# Mutations in a minibinder against an HTH gntR-type domain-containing protein

The target is an HTH gntR-type domain-containing protein.

Target sequence: MIIQLDLQSDVPIYTQLVNQIIEGIASGRLQLGEPLPSVRSLASDIGVNLHTVNKAYTILKQEGYIQVHRQKGVVVDPVAMPPITPEFREKQRRELRPIVAEAICRGMEKEELLRIVEEIHQEISRKE

Starting minibinder: GPDADARVYIVDGGVIIILAPNATEDDREIAAEIQRRVESGELTPEEALLELMMNNDVVELAEQ

Folding the sequences together gives this model.
């Protein structure tokens, strides 16, 4: 598993970890039921604090992306990803609103913003 | 065995967690939090075992 952290970013490291693991699943680089390294092993491998990786894994478990399997340790959920709920839709709206507002303030046309979203979706969905 | 990252004993209403000699202060803090959550009733002993397995590569359920 390849993790690329931006230590210069204002984005918390645990958020970067959550985002990259979700993207790994969405892109197919991480398969359903695939084992992941333990918190201890991952923290050692990428050189970050143990509590940071623990927080990221706790979020992923709570949201339904990973499970702890007694024999295999940490695994990507072997059955399914979490469903699209009204709560998930509201969370997405909250997170996208400031991005859209800044784009409007900077004069970005709606069509360009939508094209960026389409390009990102294609990049993540492209299986290589 | 002696190579486990953590050994867990399930006792009456709780757990005893023994970490490997190379455990860091962060490892000890996480284990202590898990133990407190069992003692408070937030976690069952089985849930504590799974939390330890999330954090460590080799976790052994030890005999009493």
């Amino acid at each position: 598993m390849i993790i690329q952290l931006d230590l210069q970013s204002d984005v918390p490291i645990y958020t970067q970890l959550v985002n990259q693991i979700i993207e790994g699943i969405a892109s197919g680089r991480l398969q359903l039921g695939e084992p992941l390294p333990s918190v201890r092993s991952l923290a050692s491998d990428i050189g970050v604090n143990l509590h940071t990786v623990n927080k990221a894994y706790t979020i992923l478990k709570q949201e339904g992306y990973i499970q702890v399997h007694r024999q295999k340790g940490v695994v990507v959920d072997p059955v399914a990803m979490p469903p699209i709920t009204p709560e998930f839709r509201e969370k997405q709206r909250r997170e996208l609103r400031p991005i859209v507002a800044e784009a409007i303030c900077r004069g970005m046309e709606k069509e360009e913003l939508l094209r960026i979203v389409e390009e990102i979706h294609q990049e993540i969905s492209r299986k290589e | 065995g002696p190579d486990a990252d953590a050994r867990v004993y399930i006792v009456d209403g709780g757990v005893i967690i023994i970490l490997a000699p190379n455990a860091t202060e962060d490892d000890r803090e996480i284990a202590a939090e898990i133990q407190r959550r069992v003692e408070s009733g937030e976690l069952t002993p089985e849930e504590a075992l799974l939390e330890l397995m999330m954090n460590n590569d080799v976790v052994e359920l030890a005999e009493q």

All structures and binding changes described here come from computer predictions, not from laboratory measurements.

1. The starting binder, our working design, receives asparagine in place of Glu29 and alanine in place of Asp57. The result is a far poorer predicted binder. Glu29, on the binder's first helix, normally hydrogen-bonds to the target's His51, and Asp57, in a loop, to the target's Ser38. Asparagine has less reach than glutamate and alanine has no polar group, so both bonds may be lost, but the complex is too uncertain to tell.

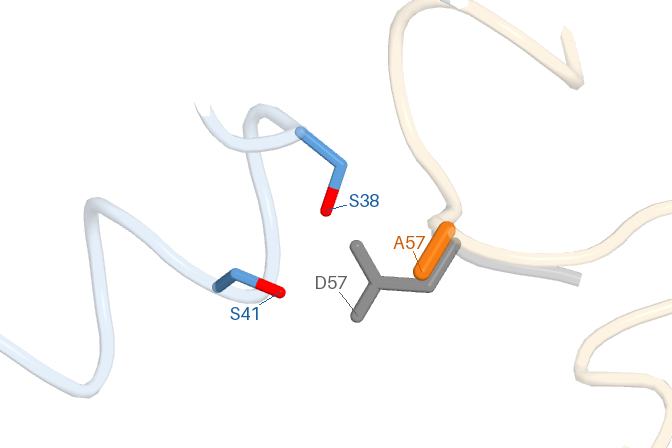
Alanine in place of Asp57 near Ser38 and Ser41, with the old side chain gray, the new one orange and the target's residues blue. The close-ups each come from a single predicted structure, whose polar contacts are dashed; the text goes by what most predictions agree on, which may be fewer bonds.

2. With threonine in place of Asp26 and glutamine in place of Glu29, the modelled interaction gets weaker. In the working design, Asp26 hydrogen-bonds to the target's Asn49 and His51 and lies against the target's Leu50 and His51. The new complex cannot be placed reliably. Both replacements are polar but neutral, which suggests that polarity alone is not enough on this face of the first helix.

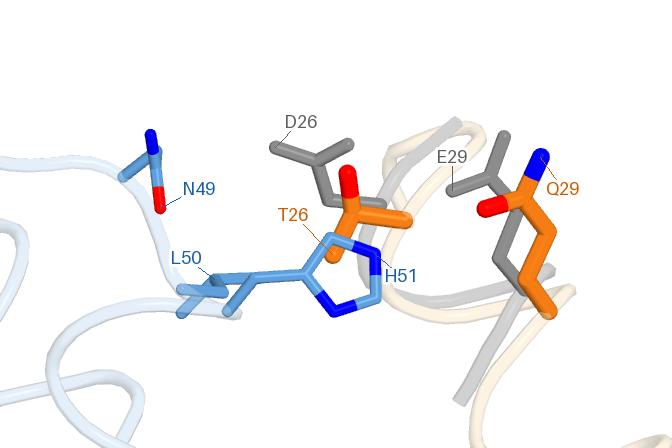
Threonine in place of Asp26 and glutamine in place of Glu29, with the target's Asn49, Leu50 and His51.

3. This design pairs threonine in place of Asp26 with leucine in place of Glu29. It underperforms the working design in silico, again without a dependable binding position. Leucine cannot supply the hydrogen bond to the target's His51, yet glutamine, which could, fares similarly. The shared threonine may be responsible, or position 29 may need its charge.

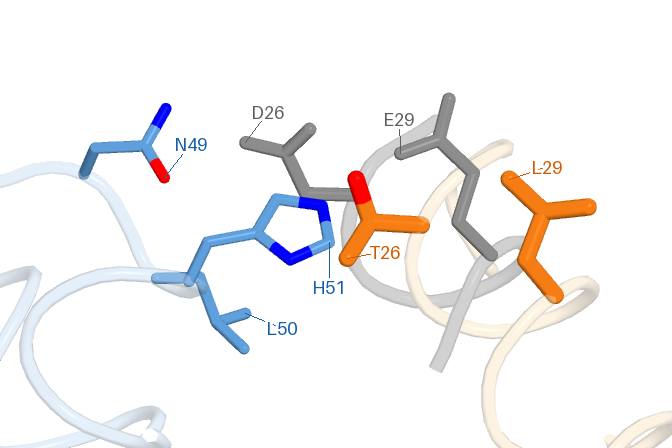
Threonine in place of Asp26 and leucine in place of Glu29, with the target's Asn49, Leu50 and His51.

4. Lysine in place of Asp26, together with tryptophan in place of Leu49, is predicted to impair binding severely. Lysine puts a long, positive side chain where a short acid engages the target's Asn49 and His51. Leu49, on the binder's second helix, only grazes the target's Arg70, and there may be no room for tryptophan. No trustworthy complex emerges, so either mutation could be at fault.

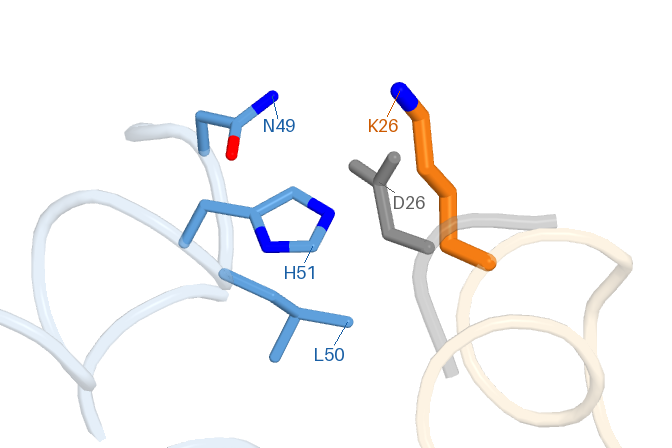
Lysine in place of Asp26, with the target's Asn49, Leu50 and His51.

5. Next come glutamate in place of Asn22 and isoleucine in place of Met53. The modelled interaction gets much stronger, and this becomes the working design. Loop position 22 has no consistent contact with the target before or after. On the second helix, Met53 rests against the target's Arg70, whereas isoleucine meets Val68 as well. A compact, branched side chain plausibly fits this surface better, although the glutamate could contribute indirectly.

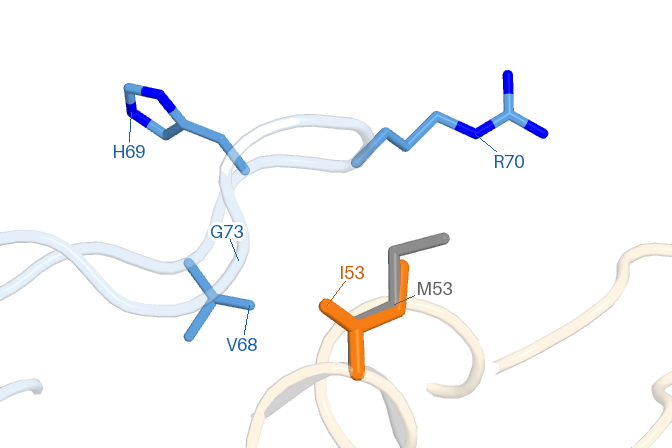
Isoleucine in place of Met53, with the target's Val68, His69, Arg70 and Gly73.

6. Valine in place of Asp27 and asparagine in place of Met54 make a much poorer predicted binder, with no well-defined complex. Asp27, on the first helix, forms a salt bridge with the target's Arg40 that valine cannot make. Met54, on the second, nestles against the target's Tyr57, Val68 and Val74 while its backbone hydrogen-bonds to that of Val39. Short, polar asparagine probably suits this hydrophobic patch badly.

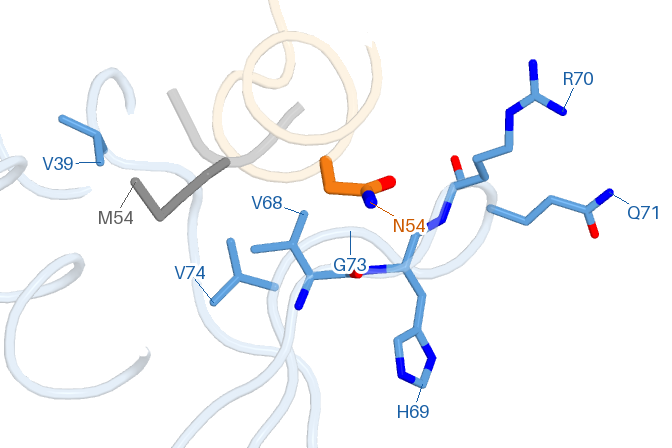
Asparagine in place of Met54, laid onto the earlier design's pose, with target residues including Val39, Val68 and Val74.

7. The binder takes phenylalanine in place of Leu50 and asparagine in place of Asp57. It ranks far worse in the predictions, and its position on the target is unresolved. The binder's Leu50 sits against the target's Val68, where a rigid ring may be too bulky. Asparagine could still hydrogen-bond to the target's Ser38, but as a neutral group it may do so less well than aspartate.

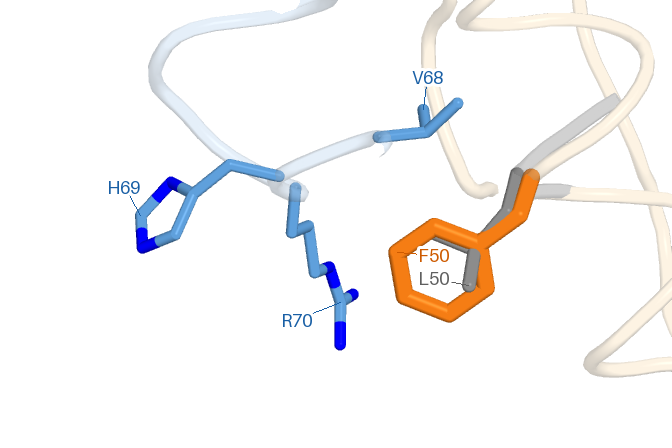
Phenylalanine in place of the binder's Leu50, with the target's Val68, His69 and Arg70.

8. Methionine in place of Leu49 and arginine in place of Glu51 are together predicted to impair binding. Leu49 leans on the target's Arg70 in the working design, and methionine only brushes it. Glu51, also on the second helix, forms a salt bridge with the target's Lys61, while arginine finds no lasting partner. Reversing the charge beside a lysine is the more obvious explanation, though the looser packing may matter too.

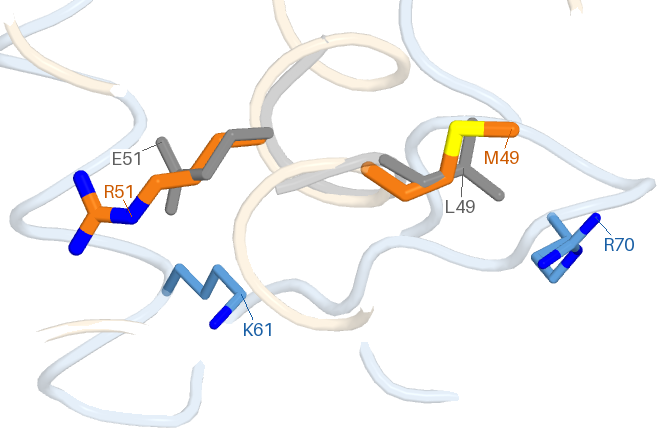
Methionine in place of Leu49 and arginine in place of Glu51, with the target's Lys61 and Arg70.

9. With glutamate in place of Gly14 and phenylalanine in place of Asn56, the design is a better predicted binder and becomes the working design. Position 14, on a strand, stays clear of the interface. In the loop after the second helix, Asn56 hydrogen-bonds to the target's Arg40, and phenylalanine packs against that residue instead. Aromatic rings often pair well with arginine, which may explain the gain. The binder's Asp27 also settles against Arg40 and its Glu60 gains a salt bridge with the target's Arg70, so the benefit may be spread more widely.

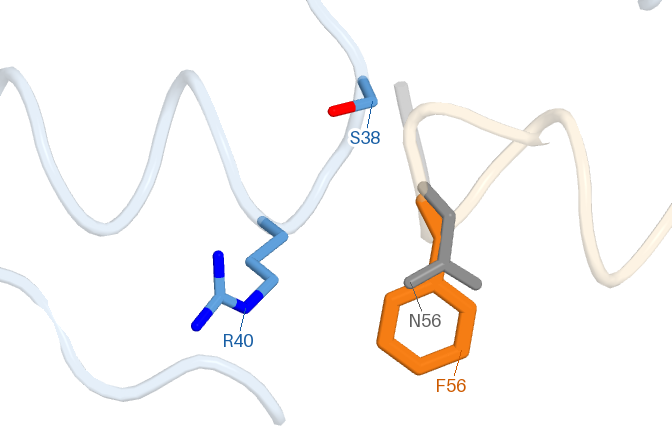
Phenylalanine in place of Asn56, with the target's Ser38 and Arg40.

10. Here the binder has glutamate in place of Leu50 and leucine in place of Ile53. The modelled interaction gets much weaker. Glutamate forms a salt bridge with the target's Lys61 but gives up Leu50's packing against Val68 and Arg70. Leucine at 53 keeps those neighbours but misses the target's Gly73, which Ile53 reaches in the working design. Farther off, the binder's Asp5 stops packing against Arg40, and Asp26 loses its bond to Asn49 and its packing against His51. The new salt bridge apparently cannot make up for these losses.

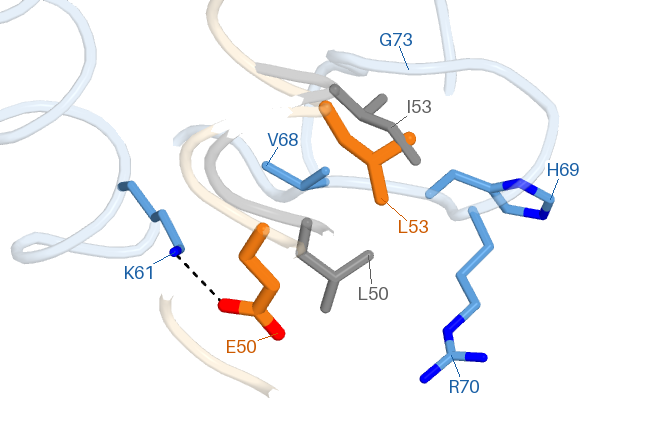
Leucine in place of Ile53 and glutamate in place of the binder's Leu50, with target residues including Lys61, Val68, Arg70 and Gly73.

11. Alanine in place of Leu50, proline in place of Phe56 and asparagine in place of Asp57 give a design that underperforms badly in silico. No convincing complex forms, so the reasons are guesses. Alanine is probably too small to cover the target's Val68 and Arg70. Proline removes the aromatic ring from the target's Arg40 and constrains the loop, and asparagine neutralizes the partner of Ser38.

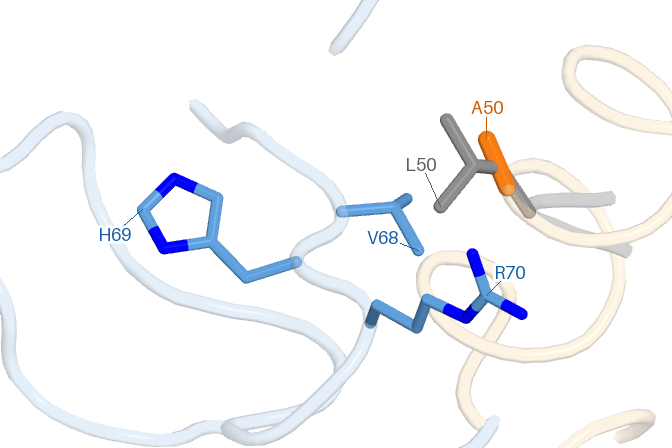
Alanine in place of the binder's Leu50, laid onto the earlier design's pose, with the target's Val68, His69 and Arg70.

12. Phenylalanine in place of Ile53 and leucine in place of Met54 are predicted to impair binding greatly. The ring touches the target's Arg70, Gln71 and Gly73 but leaves Val68. Leucine keeps the backbone bond to the target's Val39 and packs against Val39, Tyr57 and Val68, yet loses Met54's contacts with Lys61 and Val74. The binder's Asp57 gains a hydrogen bond to Ser41, but Asp26 loses its bond to Asn49 and its packing against His51, and Glu29 no longer bonds to His51. Staying hydrophobic seems insufficient here if the shapes differ.

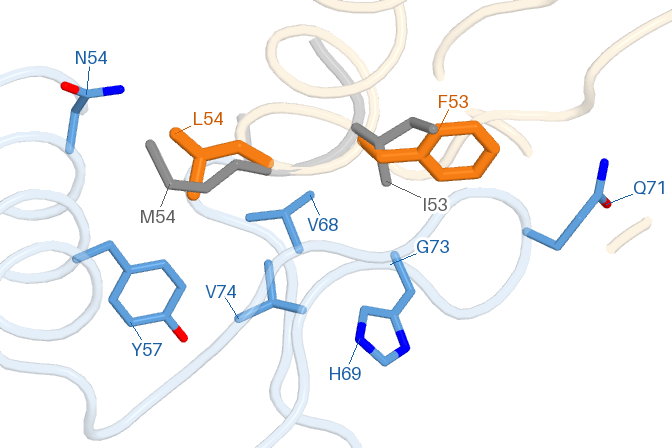
Leucine in place of Met54 and phenylalanine in place of Ile53, with target residues including Tyr57, Val68, Gln71, Gly73 and Val74.

13. The mutations are glutamine in place of Glu46 and glutamine in place of Asn55, both on the second helix. This design is a poorer predicted binder. Position 46 loses its salt bridge with the target's Arg70 and makes no stable contact instead. Gln55 does what Asn55 does, packing against the target's Val39 and hydrogen-bonding to Asn54 and the backbone of Arg40. The lost charge is a likely cause, but the longer side chain at 55 may also shift the binder, since Asp26 loses its bond to Asn49 and its packing against the target's Leu50 and His51.

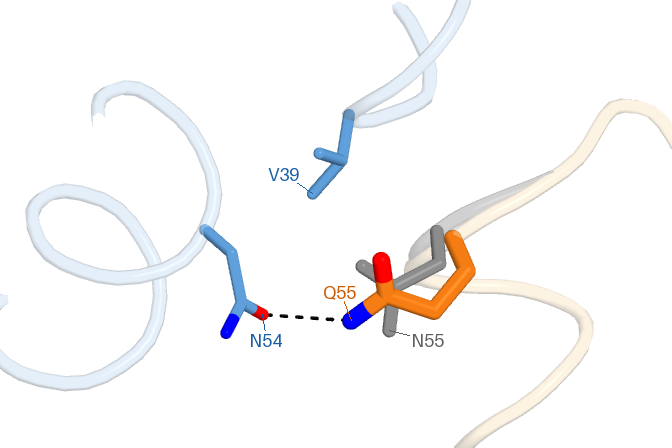
Glutamine in place of Asn55, with the target's Val39 and Asn54.

14. Combining leucine in place of Asp27, asparagine in place of Glu29 and glutamine in place of Asn55 makes the modelled interaction far weaker. Leucine lies against the target's Arg40 and Leu50 but cannot keep the salt bridge, although the binder's Asp57 now forms one with Arg40. Asn29 lacks the bond to the target's His51, and Gln55 again preserves the local contacts. Asp26 loses its bond to Asn49 and its packing against His51, and the binder's Ile30 leaves the target's Leu50. The first helix appears to sit less well without these acids.

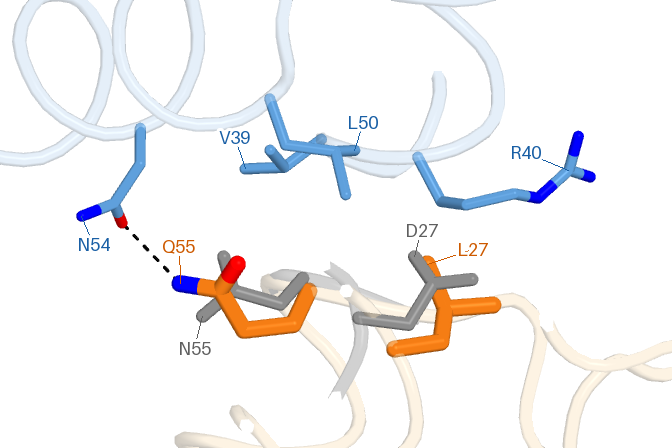
Glutamine in place of Asn55 and leucine in place of Asp27, with the target's Val39, Arg40, Leu50 and Asn54.

15. Glutamate in place of Arg7, arginine in place of Val11 and aspartate in place of Glu22 are together predicted to improve binding, and all are carried into the working design. Positions 7 and 11, on the first strand, have no regular contact with the target in either form. Glu22 only skims the target's Arg40, whereas aspartate forms a salt bridge with it. The shorter acid seems to place its charge better, though the strand mutations may help indirectly.

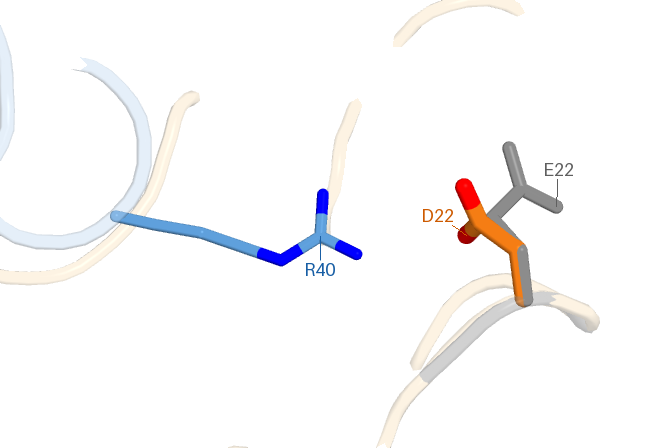
Aspartate in place of Glu22, with the target's Arg40.

16. With glycine in place of Asp22, glutamate in place of Leu50 and arginine in place of Met54, the design ranks far worse in the predictions. Its binding position is uncertain. Glycine cannot form the salt bridge with the target's Arg40, and the other mutations put charges where hydrophobic side chains cover the target's Val68, Tyr57 and Val74. Burying those charges would probably be costly.

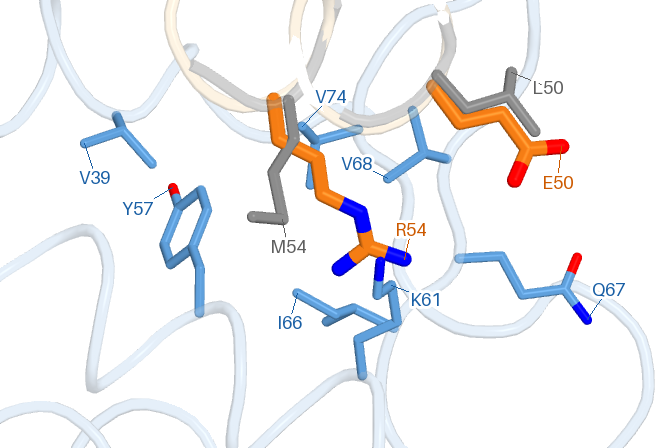
Arginine in place of Met54 and glutamate in place of the binder's Leu50, laid onto the earlier design's pose, with target residues including Tyr57, Lys61, Val68 and Val74.

17. Methionine in place of Ile53 and isoleucine in place of Met54 yield a much poorer predicted binder. Met53 touches the target's Val68 and Arg70 but not Gly73. Ile54 retains the backbone bond to Val39 and the contacts with Tyr57, Lys61 and Val68 but, like leucine, misses Val74. The binder's Asp26 also loses His51, and its Leu50 loses Arg70. The composition is unchanged, which suggests that the branched side chain belongs at 53 and the long, flexible one at 54.

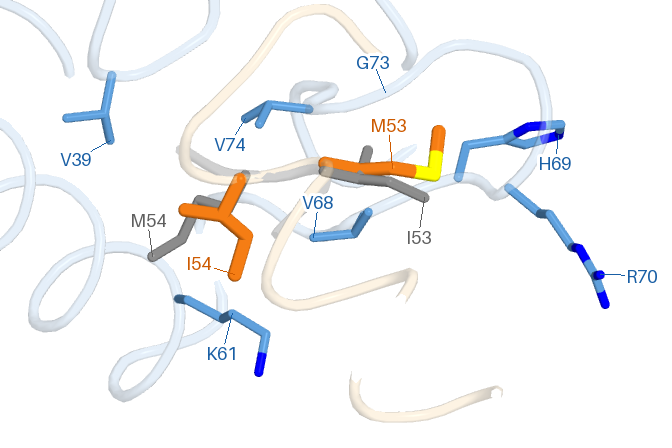
Isoleucine in place of Met54 and methionine in place of Ile53, with target residues including Val68, Arg70, Gly73 and Val74.

The best design overall is design 15. It differs from the start by Glu7, Arg11, Glu14, Asp22, Ile53 and Phe56, and is a far better predicted binder with a confidently modelled interface.

Final sequence: GPDADAEVYIRDGEVIIILAPDATEDDREIAAEIQRRVESGELTPEEALLELIMNFDVVELAEQ

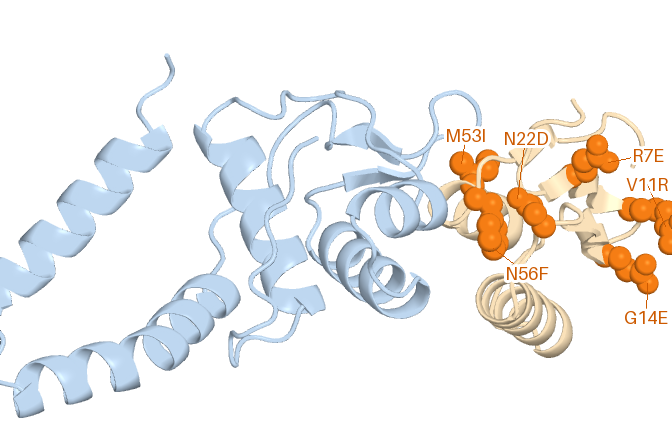
The whole final complex, with the target pale blue, the binder pale orange and the side chains that differ from the start as orange spheres.

For this target, the predictions favor closely fitted hydrophobic side chains on the binder's second helix. Leu50 covers the target's Val68 and Arg70, Ile53 spans Val68, Arg70 and Gly73, and Met54 reaches Tyr57, Lys61, Val68 and Val74. Beside them, the backbones of Met54 and Asn55 hydrogen-bond to the target's Val39 and Arg40, and Asn55 also bonds to the target's Asn54.

Around this centre they favor acids. The binder's Asp5, Asp22 and Asp27 pair with the target's Arg40, which also takes the aromatic ring of Phe56. Glu46 and Glu60 pair with Arg70, where Leu49 adds packing, and Glu51 pairs with Lys61. Asp57 hydrogen-bonds to the target's Ser38, while Asp26, Glu29 and Ile30 hold the first helix against the target's stretch from Asn49 to His51.

The predictions argue against neutralizing or reversing the interface acids, putting polar or charged groups at binder positions 50 and 54, and changing side-chain size or branching at 50, 53 and 54 away from leucine, isoleucine and methionine. Every design changes several residues at once, so each single-position preference is an inference.